Designing a minibinder against a thioesterase-like domain

The target is a fluoroacetyl-CoA-specific thioesterase-like domain-containing protein.

Target sequence: MADAFEALADTDLHGESTFTLDAEHATVAFGAQDDPPGDPAAVDAAPEEATRVLGTPYLLAQFEVVVREALRGHIPEGTGVVERGASVSHLAPVAVGRDVDVSATLVGVDRPDLSFACRAERDDGASVATGDLTLRVVDRDQFRDSVAGR

Starting binder: MSKKEKELKRLRRKVMNIFQYIMRKALEDPNFPPLPKEIKDEKAAKKELEKYADDPEKLRELAKKLKNYYFKR

This is the structural model for those sequences.
């Protein structure tokens, strides 16, 4: 177990993925939306001003996907990873139909936690978002007991 | 795209992710080591990356040096 964490620090883990933004995964700027639910803060915005852009929930999910890809096959038997914390910053908007390249690089090992630096690039090369994800390596049986309340 | 071109693209992204991490940490933590002038913002970082863009060994070396210098255990 101690050796596995030392090995992770030296493994230089990195994951990459690409997605095309679909309307169902967009957030509605200036309009009402279902996920996350809510009415717009701009009460004077007309319905035609609503604009669909890459939202934080789907972006975070994509960061989680590439982090899991980077870790695949590199964690000890009998363990898993859970997200301990995440932060996301949007740098530029992404319209529906654009391709987005997502990547994550391991930048910290602090037992039992792993830190990933994540970035999203739009298909014109612009950095459109960054993220910091902290994951925790846990014993699978122990975690399942915790979920059950025991 | 050739195997070598794919590996170079992957290495450039890795280095850029590390640059972006360092830039964010320098803004958040006043005790974080100062940034080199070459990576003060996104534009400067892209220019610095271009110097090594076709050299996978130098990209790997750069990633390792940055992580060793800025990466806390």
């Amino acid at each position: 177990m101690a050796d596995a964490f030392e090995a992770l620090a030296d493994t230089d883990l990195h994951g990459e993925s690409t997605f095309t933004l679909d309307a169902e995964h967009a957030t509605v700027a200036f309009g009402a939306q279902d996920d996350p639910p809510g009415d717009p803060a701009a009460v004077d915005a007309a319905p035609e001003e609503a604009t669909r852009v890459l939202g934080t929930p789907y972006l975070l999910a994509q960061f989680e996907v590439v982090v899991r890809e980077a870790l695949r096959g590199h964690i000890p038997e009998g363990t898993g990873v859970v997200e301990r914390g995440a932060s996301v910053s949007h740098l530029a908007p992404v319209a529906v139909g654009r391709d987005v390249d997502v990547s994550a690089t391991l930048v910290g090992v602090d037992r039992p936690d792993l830190s990933f630096a994540c970035r999203a690039e739009r298909d014109d090369g612009a950095s459109v978002a960054t993220g910091d994800l902290t994951l925790r390596v846990v014993d699978r049986d122990q975690f399942r007991d915790s979920v059950a309340g025991r | 795209m050739s195997k070598k071109e794919k590996e170079l693209k992957r290495l450039r992204r890795k280095v850029m992710n590390i640059f972006q991490y360092i830039m964010r940490k320098a803004l958040e933590d006043p005790n974080f080591p100062p940034l080199p002038k070459e990576i003060k913002d996104e534009k400067a970082a892209k220019k610095e990356l271009e110097k090594y863009a076709d050299d996978p060994e130098k990209l790997r070396e750069l990633a390792k040096k940055l992580k060793n210098y800025y990466f806390k255990r």

Every structure here is a computer model, and every binding outcome is a prediction, not a measurement.

1. In the binder's first helix, Ile18 rests on the target's Thr105, and Tyr21 on its Val107 and Ala117. What do I18L and Y21H do? The mutant ranks lower than the start. His21 adds a hydrogen bond to target Asp132, but Leu18 only grazes the surface and binder Arg24 loses two of its partners, which may outweigh the gain.

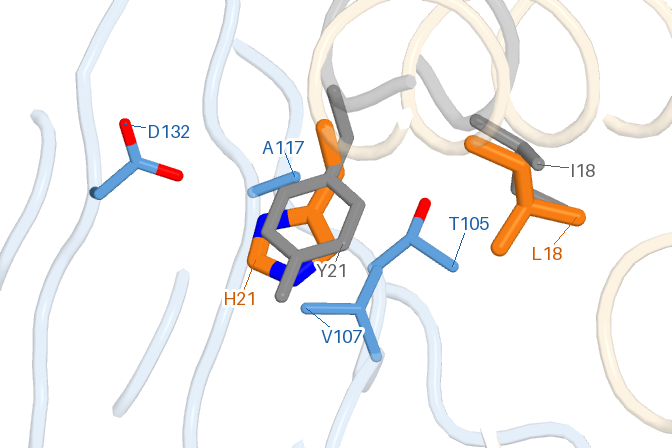
Y21H and I18L near target Thr105, Val107 and Asp132, with old side chains gray, new ones orange and target residues blue. These views use one predicted model apiece and draw its polar contacts as dashes; only those that persist from model to model count as bonds in the text.

2. Binder Gln20 lies against target Arg119. What if Q20Y is paired with Y21A, which removes the ring over target Val107 and Ala117? This mutant ranks higher and becomes the running best. Ala21 hardly reaches the target, but Tyr20 covers its Leu91, Arg119, Ser127 and Thr130, and binder Arg24 gains hydrogen bonds to target Ser87 and Ser89. A ring probably finds more surface at 20 than at 21.

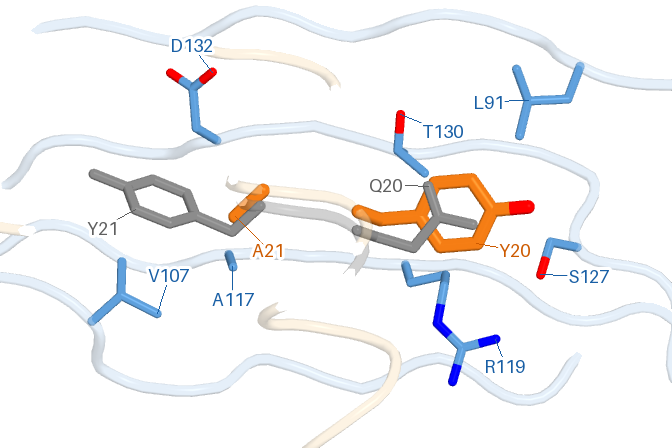
Q20Y and Y21A near target Leu91, Ala117, Arg119 and Thr130.

3. Binder Arg13 forms salt bridges with target Glu16, Asp101 and Glu121, and binder Arg24 with target Asp132. How do R13Y and R24K fare alongside I18L and Y20F? They rank lower. Tyr13 offers the acids hydrogen bonds but no charge, and Lys24 drops the bonds to target Ser89 and Thr130. Both arginines may matter, though four swaps blur the cause.

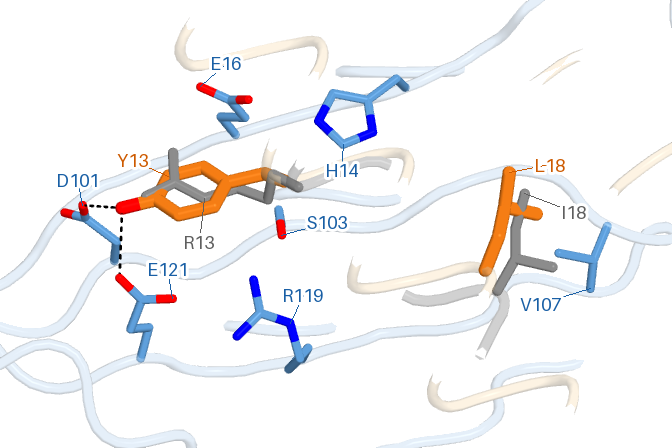
R13Y and I18L near target Asp101, Val107 and Glu121.

4. Binder Asn17 hydrogen-bonds to target Ser103, Thr105 and Arg119, while binder Lys14 pairs with target Asp12 and binder Glu28 sits near target Asp132. What comes of R13Y, K14M, N17F and E28K? The mutant ranks far lower, and the model cannot place it reliably. One suspect is Phe17, whose bulky ring cannot make asparagine's hydrogen bonds.

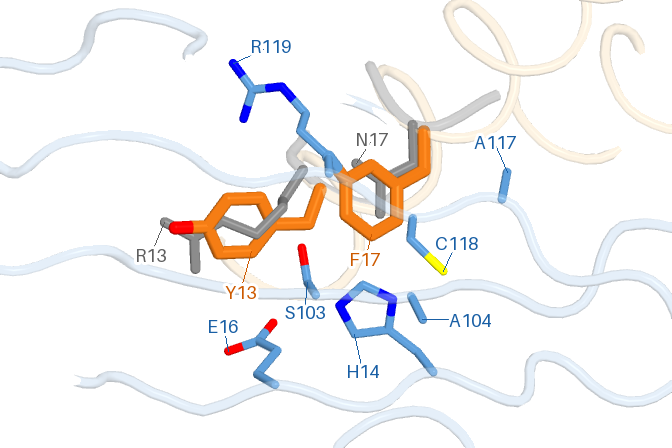
R13Y and N17F near target Glu16, Ser103 and Arg119.

5. Can the smaller serine of R13S and the acid of N17D serve the target's acidic cluster and its Ser103, Thr105 and Arg119? The pair ranks lower. Asp17 keeps bonds to Ser103 and Thr105 and forms a salt bridge with Arg119, but Ser13 gives up all of arginine's salt bridges. Adding negative charge while removing positive charge probably suits this acidic region poorly.

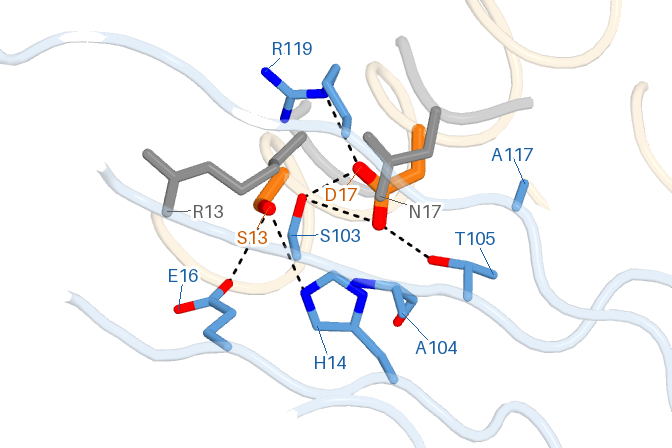
N17D and R13S near target Glu16, Ser103 and Arg119.

6. Binder Arg10 bonds to the backbone of target His14. Glu42, in the binder's second helix, bonds to target Ser127, and Phe71, in its third, rests on target Val107. Where do R10K, N17D, E42Y and F71W leave the design? Far lower in rank. Lys10 loses the backbone bond, Tyr42 finds no lasting partner, and Trp71 shifts to target Gly108 and Val109. Losses across all three helices may add up.

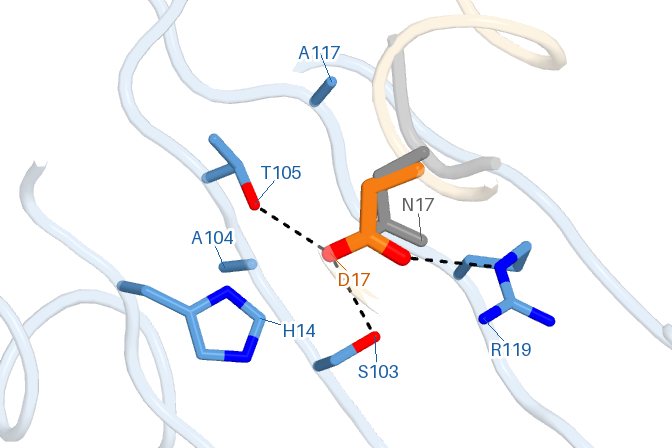
N17D near target Ser103, Thr105 and Arg119.

7. What happens when R13K and K14E alter the residues facing the target's acids, while E42I and F71Y alter those on its Ser127 and Val107? The result ranks far lower. Lys13 misses target Glu121, and Glu14 puts a negative charge beside target Asp12, a likely repulsion. Ile42 loses contact, and Tyr71 moves to target Gly108.

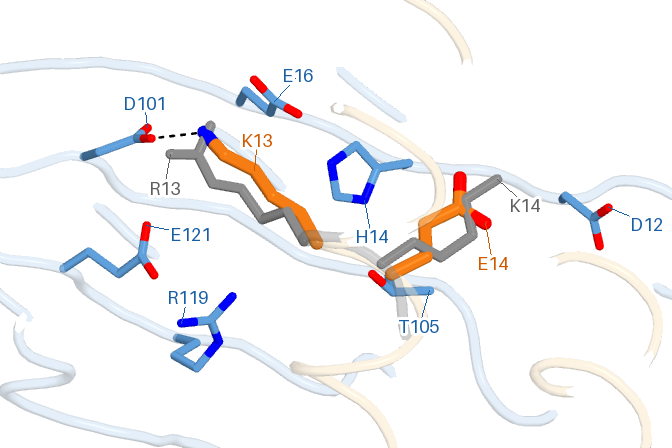
R13K and K14E near target Asp12, Glu16 and Glu121.

8. How does N17D do when its only companion is F71K, which replaces the ring on target Val107? Lower is where it ranks. Asp17 again pairs with target Arg119, but Lys71 merely brushes Val107, and binder Glu42 loses its bond to target Ser127. A charged side chain is probably a poor cover for valine, though either swap could be responsible.

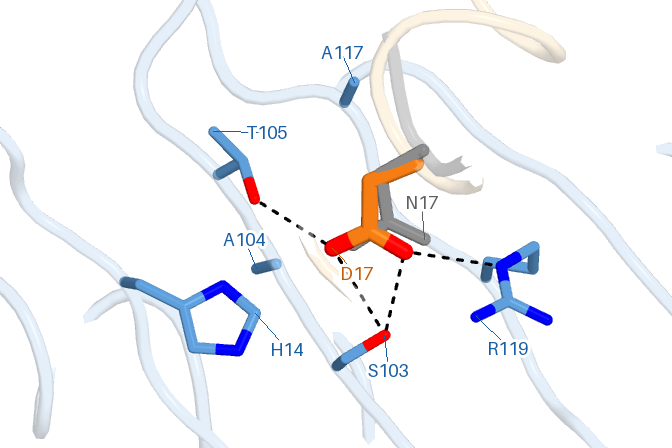
N17D beside target Ser103, Thr105 and Arg119.

9. Binder Asn17 and Arg24 each hydrogen-bond to several target hydroxyls, Arg24 reaching Ser87, Ser89 and Thr130. What follows from N17L and R24H? The mutant ranks far lower, with no trustworthy bound arrangement. Leucine's side chain cannot hydrogen-bond and histidine lacks arginine's reach, so both networks may be disrupted.

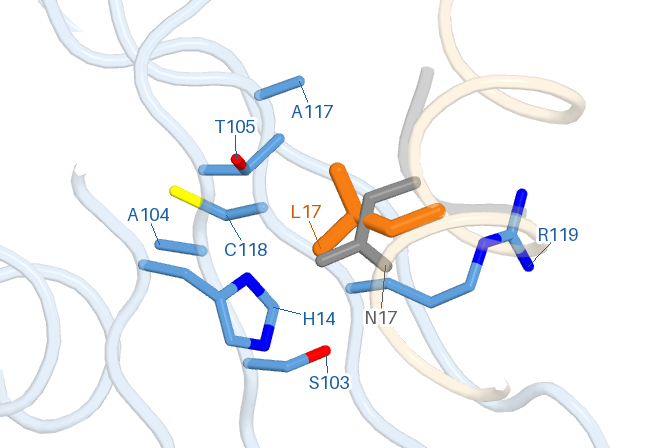
N17L near target Ser103, Thr105 and Arg119.

10. What do E42Y and F71W do by themselves, at the contacts with target Ser127 and Val107? They rank far lower, enough to account for mutant 6 without its other swaps. Tyr42 makes no steady contact, while Trp71 leaves Val107 for target Gly108, Val109, Asp110 and Ser115. Its wider footprint apparently cannot replace the original contacts.

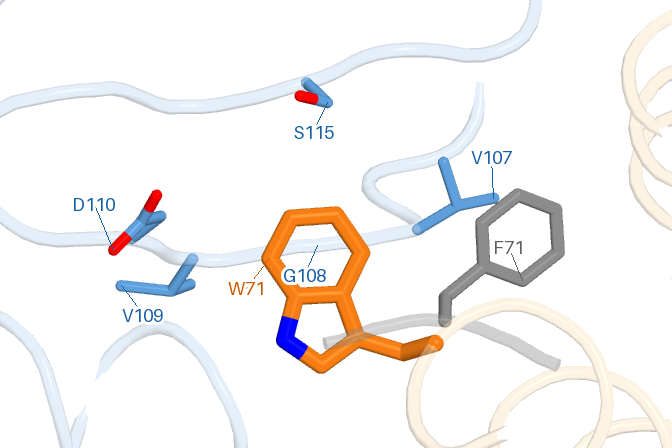
F71W near target Val107, Gly108, Val109 and Asp110.

11. Both binder Arg13 and Lys14 form salt bridges with the target. How does neutralizing them with R13Q and K14L turn out? The design ranks lower. Leu14 preserves the packing on target Asp12, His14 and Thr105, and Gln13 hydrogen-bonds to target Arg119 and Glu121. The lost charge pairing, at one position or both, is the likely cost.

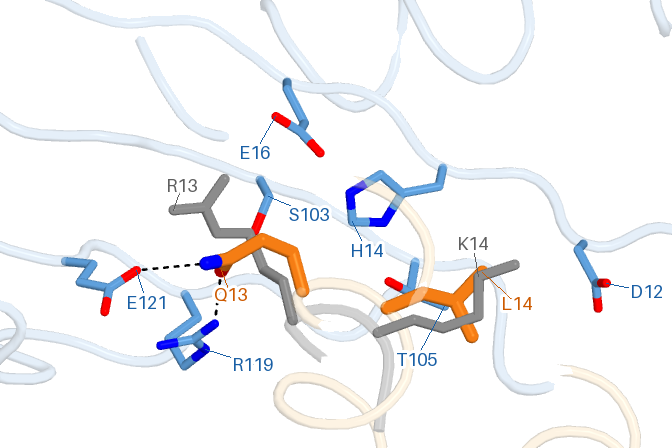
R13Q and K14L near target Asp12, His14 and Glu121.

12. And what of R13Y with N17D, again changing the partners of the target's acidic cluster and its Ser103 and Thr105? This combination ranks lower. Tyr13 lies across the cluster and bonds to target Asp101 and Glu121, while Asp17 also reaches the backbone of target Ala104. As in mutant 5, plentiful contacts seem not to offset the more negative charge.

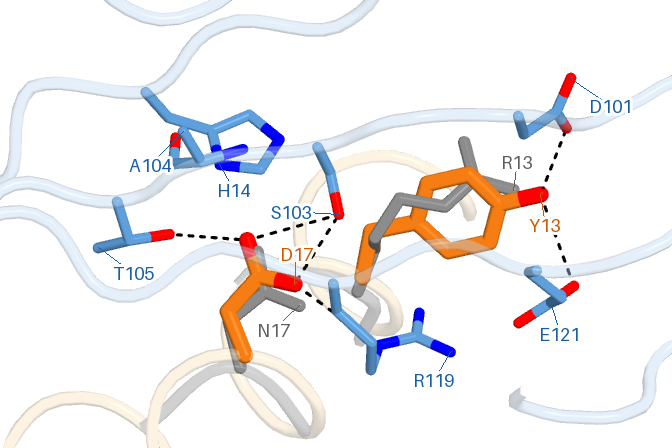
R13Y and N17D near target Asp101, Ala104 and Glu121.

13. Binder Met16 only skims target Arg119. What if M16Y joins R13Q, N17D and R24Y, which replace three well-connected polar residues? The mutant ranks far lower, and its placement is too uncertain to read contacts from. Changing so many hydrogen-bonding positions at once plausibly unseats the first helix.

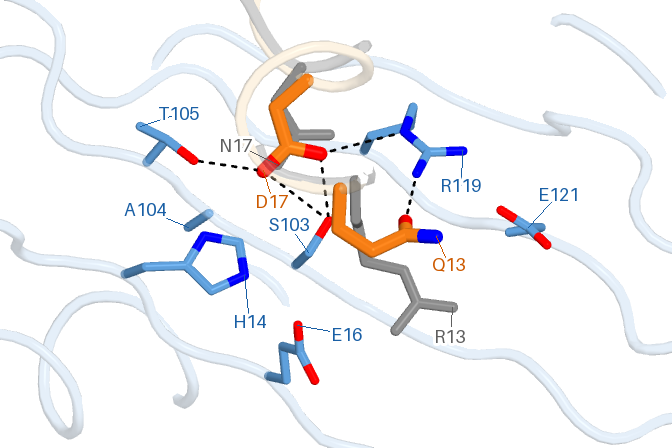
N17D and R13Q near target Glu16, Ser103 and Arg119.

14. R10L, R13M and R24H remove arginines facing target His14, Glu16 and Ser87, while E28K reverses the charge near target Asp132. What is the net effect? A far lower rank. Leu10 and Met13 still touch the target but make no polar bonds, and His24 scarcely reaches it. The new bond from Lys28 to target Ser87 is probably too little compensation.

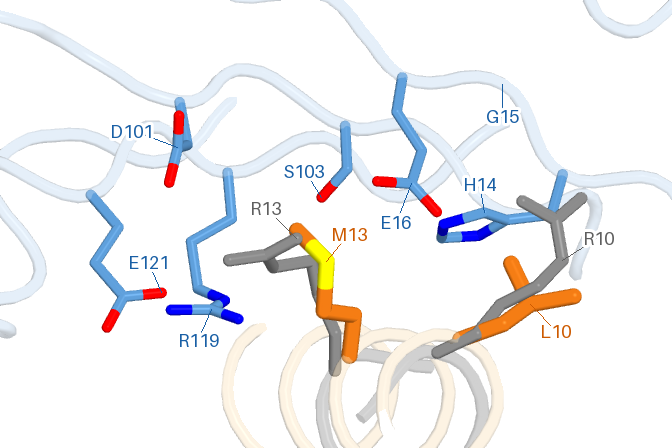
R13M and R10L near target His14, Glu16 and Asp101.

15. M16I and N17D sit by target Arg119, A26G changes a residue with no steady target contact, and E28F removes the acid near target Asp132. How do they fare? Together they rank far lower. Ile16 settles against Arg119, but Asp17 loses the bond to target Thr105, and Phe28 finds no partner. The contacts explain this only partly; glycine may also loosen the helix.

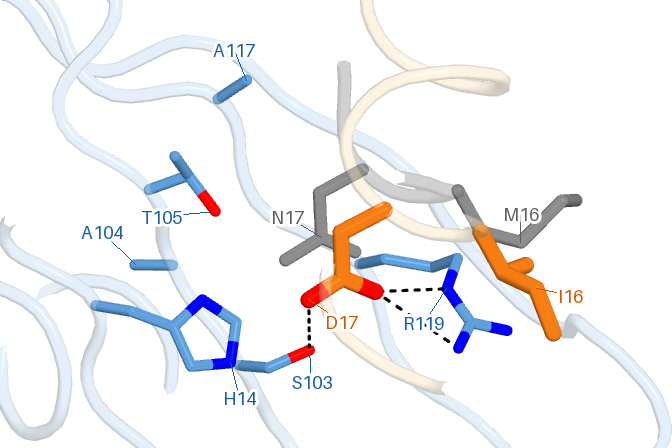
N17D and M16I near target Ser103, Thr105 and Arg119.

16. Binder Lys67, like Lys14, pairs with target Asp12, while binder Arg10 bonds to target His14 and binder Tyr20 covers the patch around target Thr130. What do R10P, K14M, Y20F and K67R bring? The mutant ranks higher and becomes the running best. Pro10 rests on target Glu16, Met14 retains lysine's packing, and Phe20 keeps all of its patch but Leu91. Arg67 holds the salt bridge and adds contact with target Val107. Nonpolar packing may help while Asp12 still has a partner, but no swap can be credited alone.

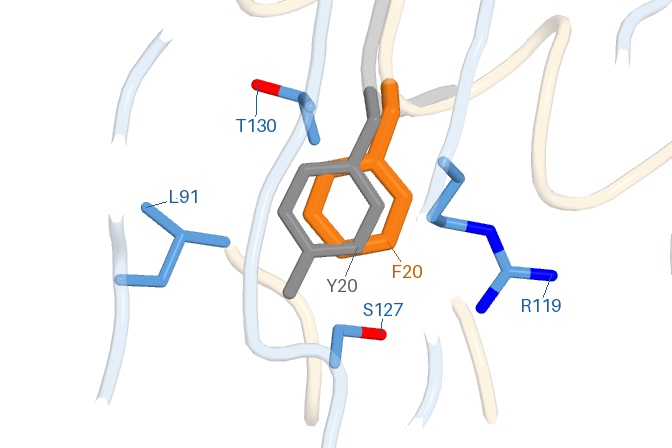
Y20F near target Leu91, Arg119, Ser127 and Thr130.

The best design overall is mutant 16, carrying R10P, K14M, Q20F, Y21A and K67R relative to the start. It ranks far higher than the starting binder, and its interface is predicted with confidence.

Final binder: MSKKEKELKPLRRMVMNIFFAIMRKALEDPNFPPLPKEIKDEKAAKKELEKYADDPEKLRELAKKLRNYYFKR

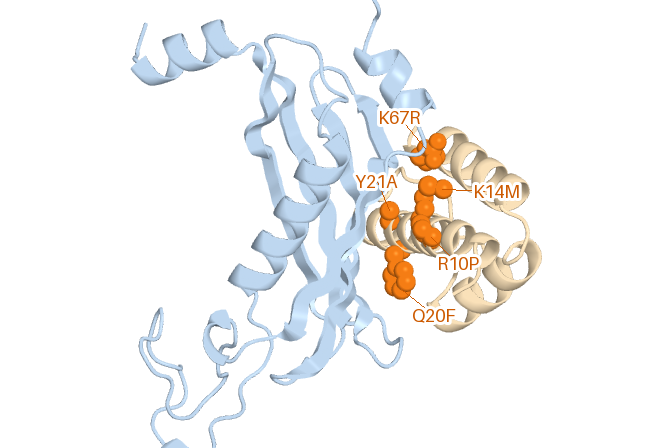
The final complex, with the target pale blue, the binder pale orange and side chains that differ from the start as orange spheres.

The predictions favor a helix laid across the target's strands, with Arg13 meeting target Glu16, Asp101 and Glu121, Asn17 bonding to target Ser103, Thr105 and Arg119, and Arg24 reaching target Ser87, Ser89 and Thr130. Every mutant that changes one of these ranks lower, though always with other swaps present.

Around them, the models favor a ring at binder position 20 over target Arg119 and Thr130, with a small residue at 21, and Ile18 on target Thr105. Methionine fits at 14 when Arg67 pairs with target Asp12, and proline is tolerated at 10. From the other helices, Glu42 bonds to target Ser127 and Phe71 covers target Val107. The predictions disfavor acids at 14 or 17, nonpolar residues at 17, the loss of arginine at 13 or 24, and the larger rings of Tyr42 and Trp71 together.